Biochemist: The target is an anti-sigma factor antagonist from Streptosporangiaceae: MDEADWSEINTFSADTGLHGDVVVVRIAGELDMLSAPSLRSSLAEAVTIKALPRIVVDAADMTFCDSTGLAVLLRARHLALAAGGSLALSGVKGRFARLLAIAGLENRFQVYSSIDEAIDALMR

The starting minibinder is: MDEDDAYLRFTMAADEEDFEELEYVLEIARNIIEYFRGEEIVVRVLRRELGGRPLREIIIYVYRR

This is the structural model for those sequences.
Amino acid sequence: MDEADWSEINTFSADTGLHGDVVVVRIAGELDMLSAPSLRSSLAEAVTIKALPRIVVDAADMTFCDSTGLAVLLRARHLALAAGGSLALSGVKGRFARLLAIAGLENRFQVYSSIDEAIDALMR
Amino acid sequence: MDEDDAYLRFTMAADEEDFEELEYVLEIARNIIEYFRGEEIVVRVLRRELGGRPLREIIIYVYRR
């Protein structure tokens, strides 16, 4: 088995940046019980960067998400709202979109097809 | 009931001591169960350990009738 293949299969990342007043967390790889603690920490930090946090979680490069991952996202939304801010999802497609619907969450989040649309919506 | 015969399976877990996240996991599990109302569903609740931390795992199996 190729070492690169193992690394890609088990790699998860969450990269936080700023776009104006919007905090953008880009996730890549598989979001499950193994990676959930990493994302939870990144989102808890993201909520503290601005006094009224406007957060976009971009899922365009996410290859898998289970219901553990959804719980992390829902908690992050709660934290942002409690701080007087908001949280939106971008890059929602395919299996992730279906999981949100099955979990009863498709109308819980502000959902956008692209990261730019989500950023623009939260800046308004 | 053979779990290998399920046509869908949903897995979720939370740290047993993180009650806030456990509430979110339970909400999601309830919504999945409601989504498949009218299907045959089996729910298993297990204890699991990951990195020395005790986790509560919920697995929902859905079967066609």

Structural biologist: Every structure and binding effect here is a computational prediction, with no experimental measurement behind it.

Biochemist: What happens to binding when the binder carries Met12Val+Ala13Ser?

Structural biologist: Predicted binding deteriorates, so the starting design stays as the reference, our best so far. On the binder's first strand, Val12 still lies against target Ser67. Ser13 keeps the backbone hydrogen bond to target Thr68 but loses alanine's contact with target Met33. A polar hydroxyl may suit that methionine less, though either mutation could be responsible.

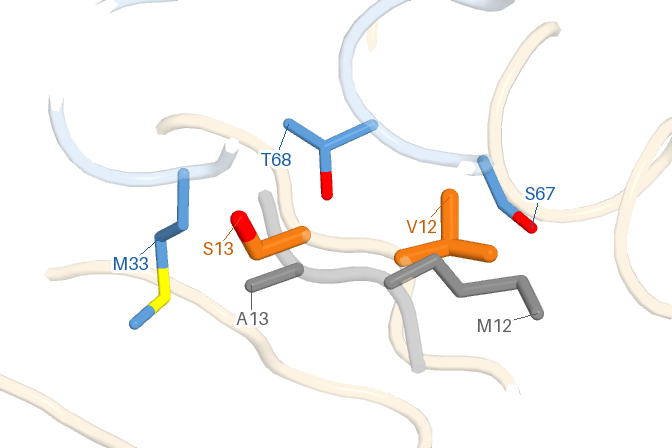
Met12Val+Ala13Ser near target Met33, Ser67 and Thr68, with old side chains gray, new ones orange and target residues blue. The close-ups each come from a single predicted structure, whose polar contacts are dashed; the description keeps to bonds found in a majority of the models.

Biochemist: After Ile28Val+Leu50Ile, does binding go down?

Structural biologist: Yes, it is predicted to go down. In the binder's helix, Val28 keeps target Leu70 and Ala71 but exchanges Leu105 for Ser67. On the second strand, Ile50 still meets target Met33 and Leu34. Binder Glu21 also loses its salt bridge to target Arg75. The shorter valine may fill the hydrophobic patch less well, but this trial doesn't isolate it.

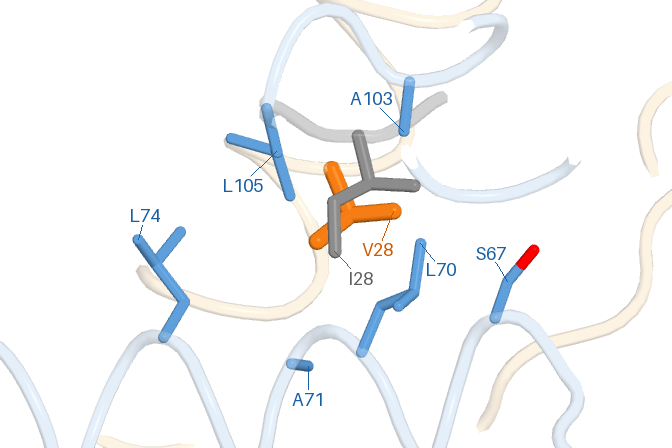
Ile28Val with target Ser67, Leu70, Ala71, Leu74, Ala103 and Leu105.

Biochemist: Explain what Tyr24Ala+Asn31Gly does to binding.

Structural biologist: It enhances predicted binding and becomes the reference. Both positions are on the helix. Ala24 retains tyrosine's contacts with target Ala71, Leu74 and Arg75, dropping His78. Gly31 gives up a hydrogen bond to the backbone of target Ala103 and only grazes that region. Binder Glu20 and Glu21 lose salt bridges to target Arg75, while binder Asp18 and Glu21 settle against it. Smaller side chains may let the helix seat better, though neither mutation can take the credit alone.

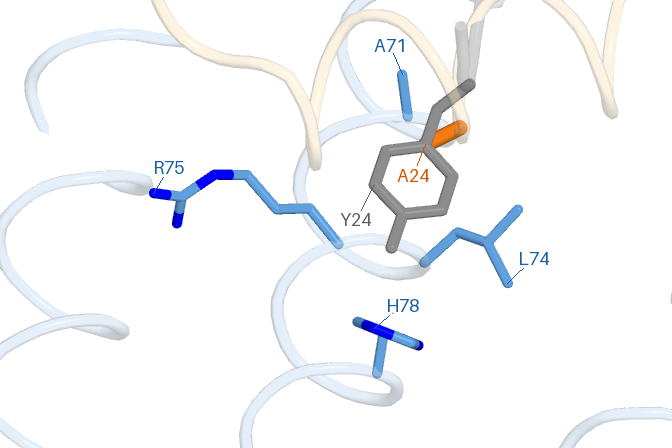
Tyr24Ala with target Ala71, Leu74, Arg75 and His78.

Biochemist: Is binding better after Glu20Val, or not?

Structural biologist: Better, yes, in the prediction, and Val20 joins the reference. The glutamate on the helix rests against target Arg75 and Leu79; valine keeps both and adds His78. With no salt bridge left at this position, a nonpolar side chain probably suits the surface better than a partly buried charge.

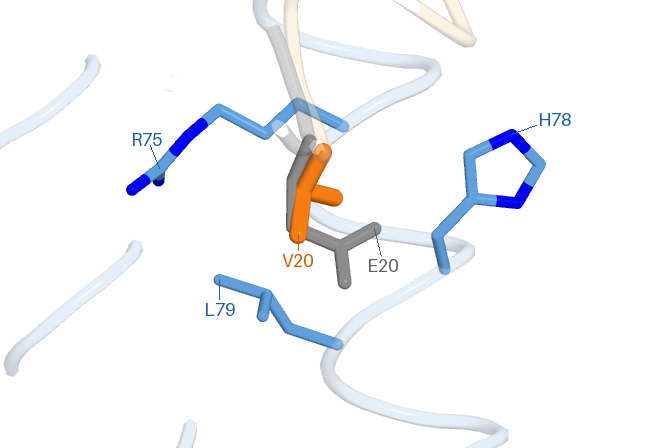
Glu20Val with target Arg75, His78 and Leu79.

Biochemist: What happens to binding with Val20Ile?

Structural biologist: It is expected to stay about level, so valine remains. Isoleucine touches the same target residues, Arg75, His78 and Leu79, and its extra carbon appears to add little.

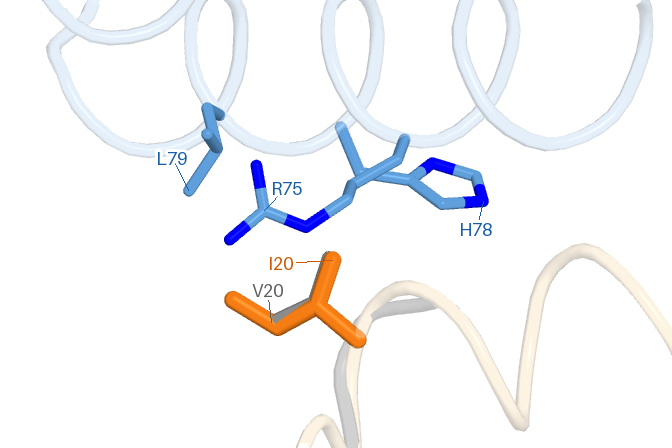
Val20Ile with target Arg75, His78 and Leu79.

Biochemist: Does binding drop after Tyr35Ile+Leu50Asn?

Structural biologist: Yes, predicted binding drops sharply. In the reference, Tyr35 on the helix covers target Ala101 and Ile102, and binder Leu50 just brushes target Met33. The variant cannot be placed reliably on the target, so its contacts are unknown. Losing the aromatic ring or putting a polar group near methionine could each hurt.

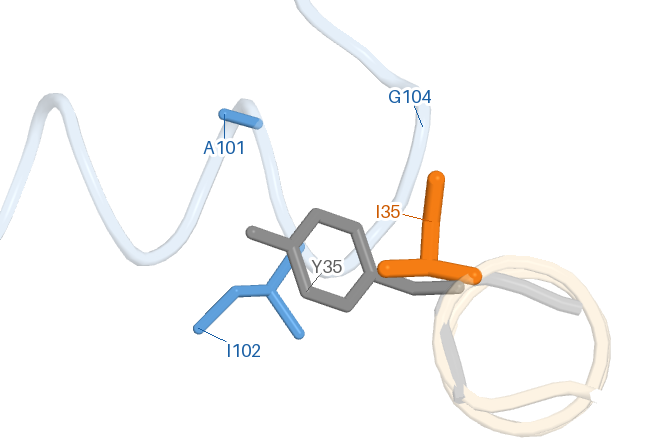
Tyr35Ile, with the variant overlaid on the reference pose, near target Ala101, Ile102 and Gly104.

Biochemist: Explain the effect of Phe10Leu on binding.

Structural biologist: It impairs computed binding. Phe10, on the first strand, sits against target Leu99 and Ile102. Leucine loses Leu99 and only skims Ser67 and Ile102. Both side chains are hydrophobic, which suggests that this patch needs the reach and broad face of a ring.

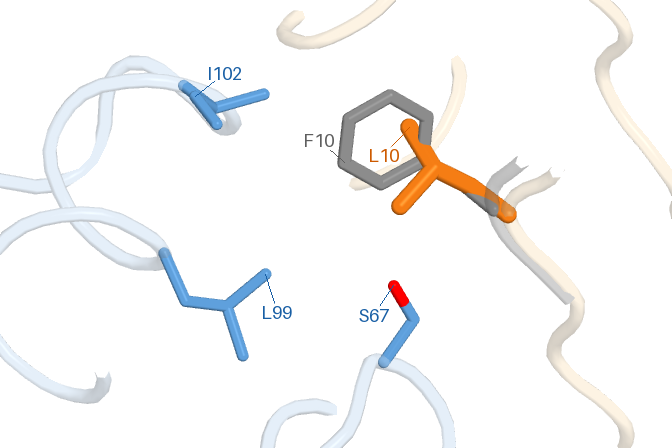
Phe10Leu with target Ser67, Leu99 and Ile102.

Biochemist: Is binding any better after Thr11Ile+Ile41Val?

Structural biologist: No better; it is predicted to be about the same, and the reference stands. Thr11 on the first strand lightly touches target Ser67 and Thr68, whereas Ile11 makes a backbone hydrogen bond to Thr68, with no evident net benefit. Position 41, on the second strand, has no persistent target contact with either side chain.

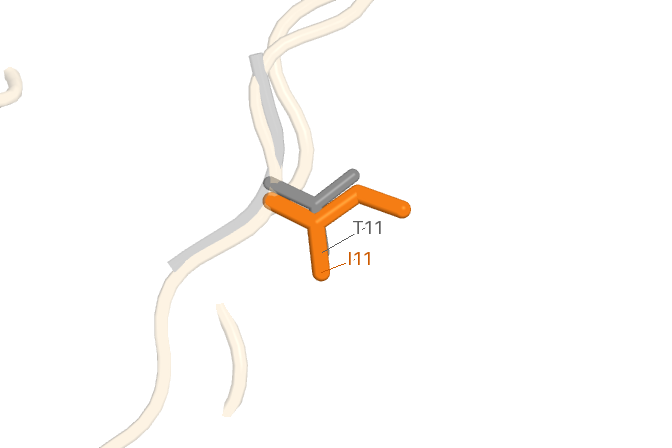
Thr11Ile, with no target residue near enough to draw.

Biochemist: What happens when the binder carries Met12Thr+Ile28Val?

Structural biologist: Modelled binding deteriorates. Thr12 stays against target Ser67 and adds a hydrogen bond to its backbone, while Val28 keeps target Leu70 and Ala71 but loses Leu74. Both trials with Ile28Val lose a leucine contact and fare worse, which points toward isoleucine, although each includes another mutation.

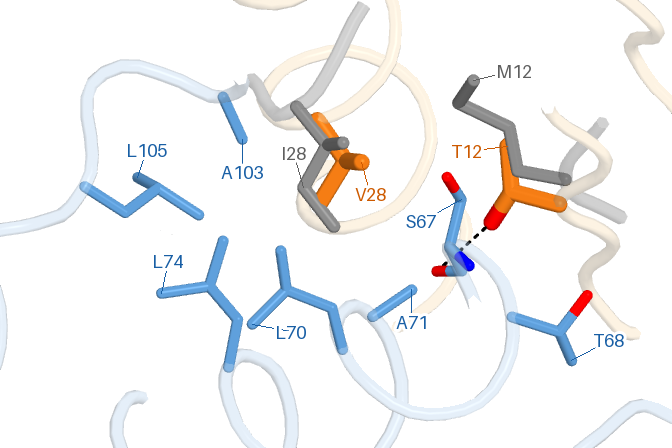
Met12Thr+Ile28Val with target residues including Ser67, Leu70, Ala71 and Leu74.

Biochemist: After Leu50Val, does binding go down?

Structural biologist: No, it stays roughly level in the prediction, and leucine is retained. Its marginal contact with target Met33 disappears with valine, apparently at little cost. That makes Tyr35Ile the likelier cause of the earlier sharp drop, though valine cannot tell us how polar asparagine behaves here.

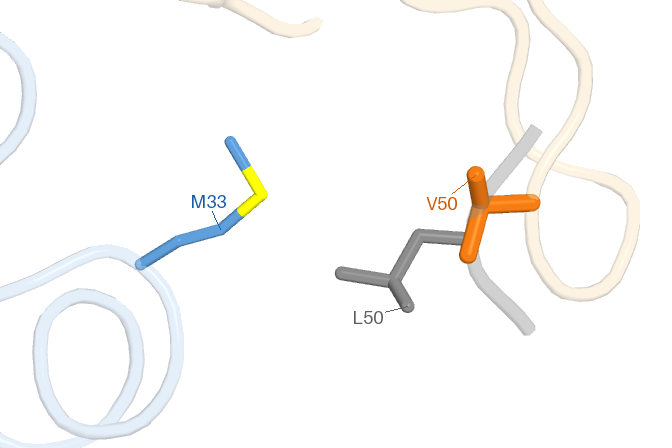
Leu50Val with target Met33.

Biochemist: Explain what Asp15Pro does to binding.

Structural biologist: It enhances predicted binding and is carried into the reference. Asp15, on the first strand, has no lasting target contact, whereas proline rests against target Arg40. Binder Glu21 also regains its salt bridge to target Arg75 and meets Ala71, and binder Leu55 reaches target Met33. Proline restricts the backbone, so it may steady the neighboring interface as well as adding its own contact.

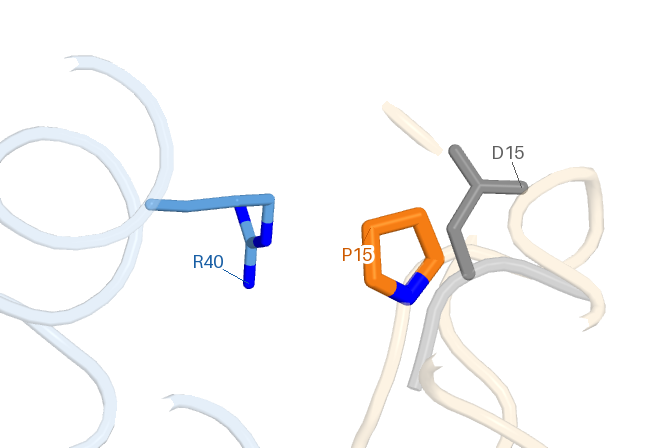
Asp15Pro with target Arg40.

Biochemist: Is binding better after Phe10Gly+Arg48Tyr, or not?

Structural biologist: No, it is predicted to be far worse. Glycine has no side chain to cover target Leu99 and Ile102. On the second strand, Tyr48 only grazes target Met33, where arginine lies against it, and binder Leu55 loses Met33 too. Given Phe10Leu, the missing ring probably matters, but two hydrophobic patches suffer together here.

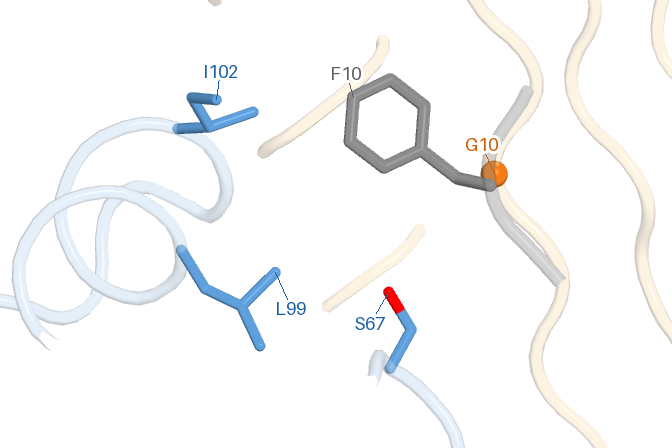
Phe10Gly with target Ser67, Leu99 and Ile102.

Biochemist: What happens to binding with Phe10Tyr?

Structural biologist: It is expected to stay about level, so the reference keeps phenylalanine. Tyrosine preserves the contacts with target Leu99 and Ile102. That fits the idea that the ring does the work, while the hydroxyl is merely tolerated.

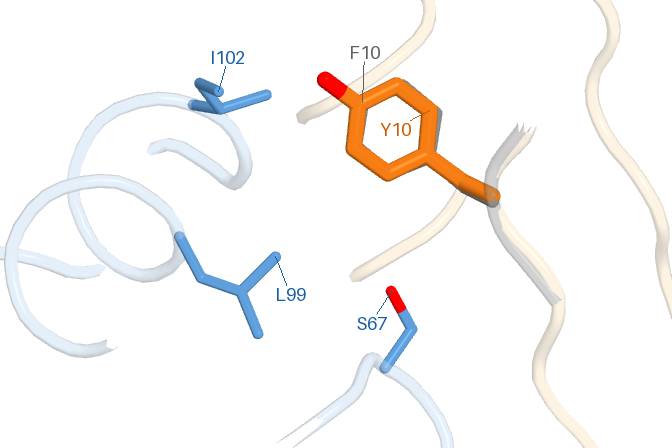
Phe10Tyr with target Ser67, Leu99 and Ile102.

Biochemist: Does binding fall after Glu23Asp?

Structural biologist: No, computed binding is about the same, and the mutation is not kept. Neither acid at this helix position makes a stable target contact, so shortening it plausibly matters little. Binder Glu27 gains a contact with target Leu105, without a clear benefit.

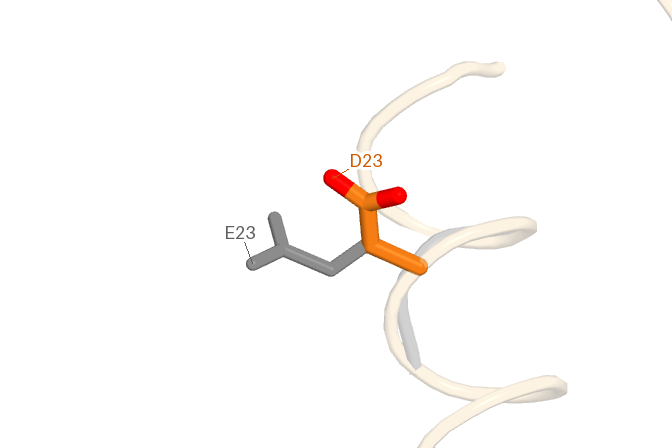
Glu23Asp, with no target residue near enough to draw.

Biochemist: Explain how Gly31Trp affects binding.

Structural biologist: It greatly impairs predicted binding. Glycine scarcely reaches target Ile102 and Ala103, while tryptophan presses against Ala103 and Gly104. Binder Thr11 and Ile28 gain contacts too, but binder Glu27 loses its contact with target Leu74 and its hydrogen bond to His78. The bulky ring may shift the helix, so that the added contacts come with a poorer overall fit.

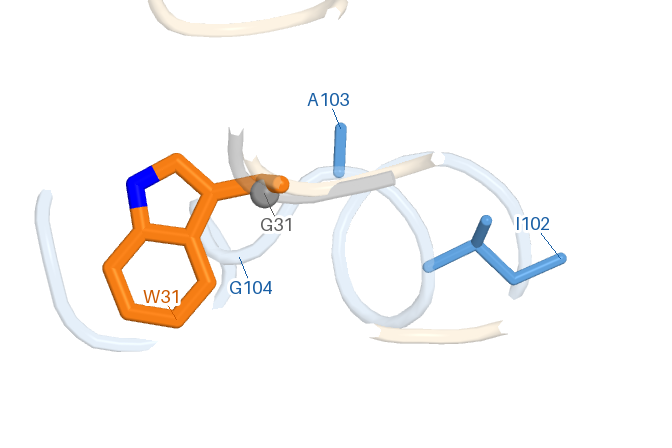
Gly31Trp with target Ile102, Ala103 and Gly104.

Biochemist: Is binding better after Ala24Asn, or not?

Structural biologist: No, modelled binding is much worse. Asparagine meets target Ala71 and Leu74 as alanine does, but binder Val20 loses target His78 and Leu79, and binder Asp18 no longer lies against target Arg75. A polar amide on this nonpolar patch may unsettle the start of the helix. Size alone is a doubtful explanation, since the starting design accommodates tyrosine here.

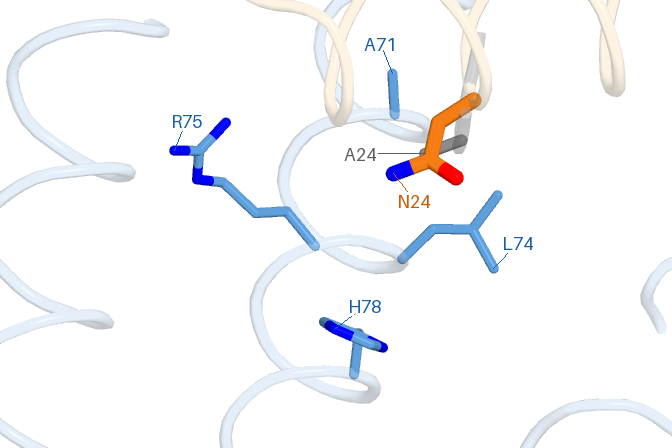
Ala24Asn with target Ala71, Leu74, Arg75 and His78.

Biochemist: Which design comes out best overall?

Structural biologist: The one carrying Asp15Pro+Glu20Val+Tyr24Ala+Asn31Gly, which has a confidently modelled interface and is predicted to bind far better than the start. Its sequence is: MDEDDAYLRFTMAAPEEDFVELEAVLEIARGIIEYFRGEEIVVRVLRRELGGRPLREIIIYVYRR

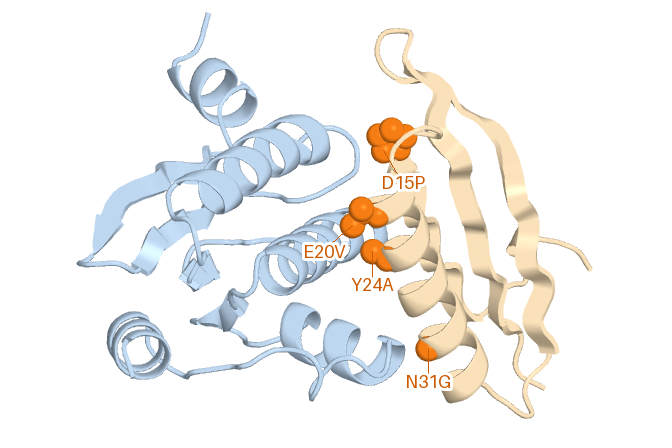
The whole final complex, with the target pale blue, the binder pale orange and side chains that differ from the start as orange spheres.

Biochemist: What does this target want from a binder?

Structural biologist: The predictions favor a helix with compact, nonpolar side chains facing the target surface from Leu70 to Leu79. On the binder, that means valine or isoleucine at 20, alanine at 24 and probably isoleucine at 28. Glycine at 31 goes with them, though its benefit is seen only together with Ala24. Acids border this patch: binder Asp18 and Glu21 pair with target Arg75, Glu21 also with target Arg40, and Glu27 with target Arg108, although no trial mutates them.

They also favor phenylalanine or tyrosine at binder position 10, over target Leu99 and Ile102, and proline at 15, against target Arg40. Binder Tyr35 and Phe36 help cover target Ile102, Met12 and Ala13 meet target Ser67 and Thr68, and Arg48, Leu50 and Leu55 gather around target Met33. The mutations at 11, 23 and 41, and valine at 50, make little predicted difference.

The predictions argue against removing the ring at 10, placing asparagine at 24 or crowding 31 with tryptophan. Less certainly, because those mutations come in pairs, they also discourage replacing Met12 or Tyr35, or shortening Ile28.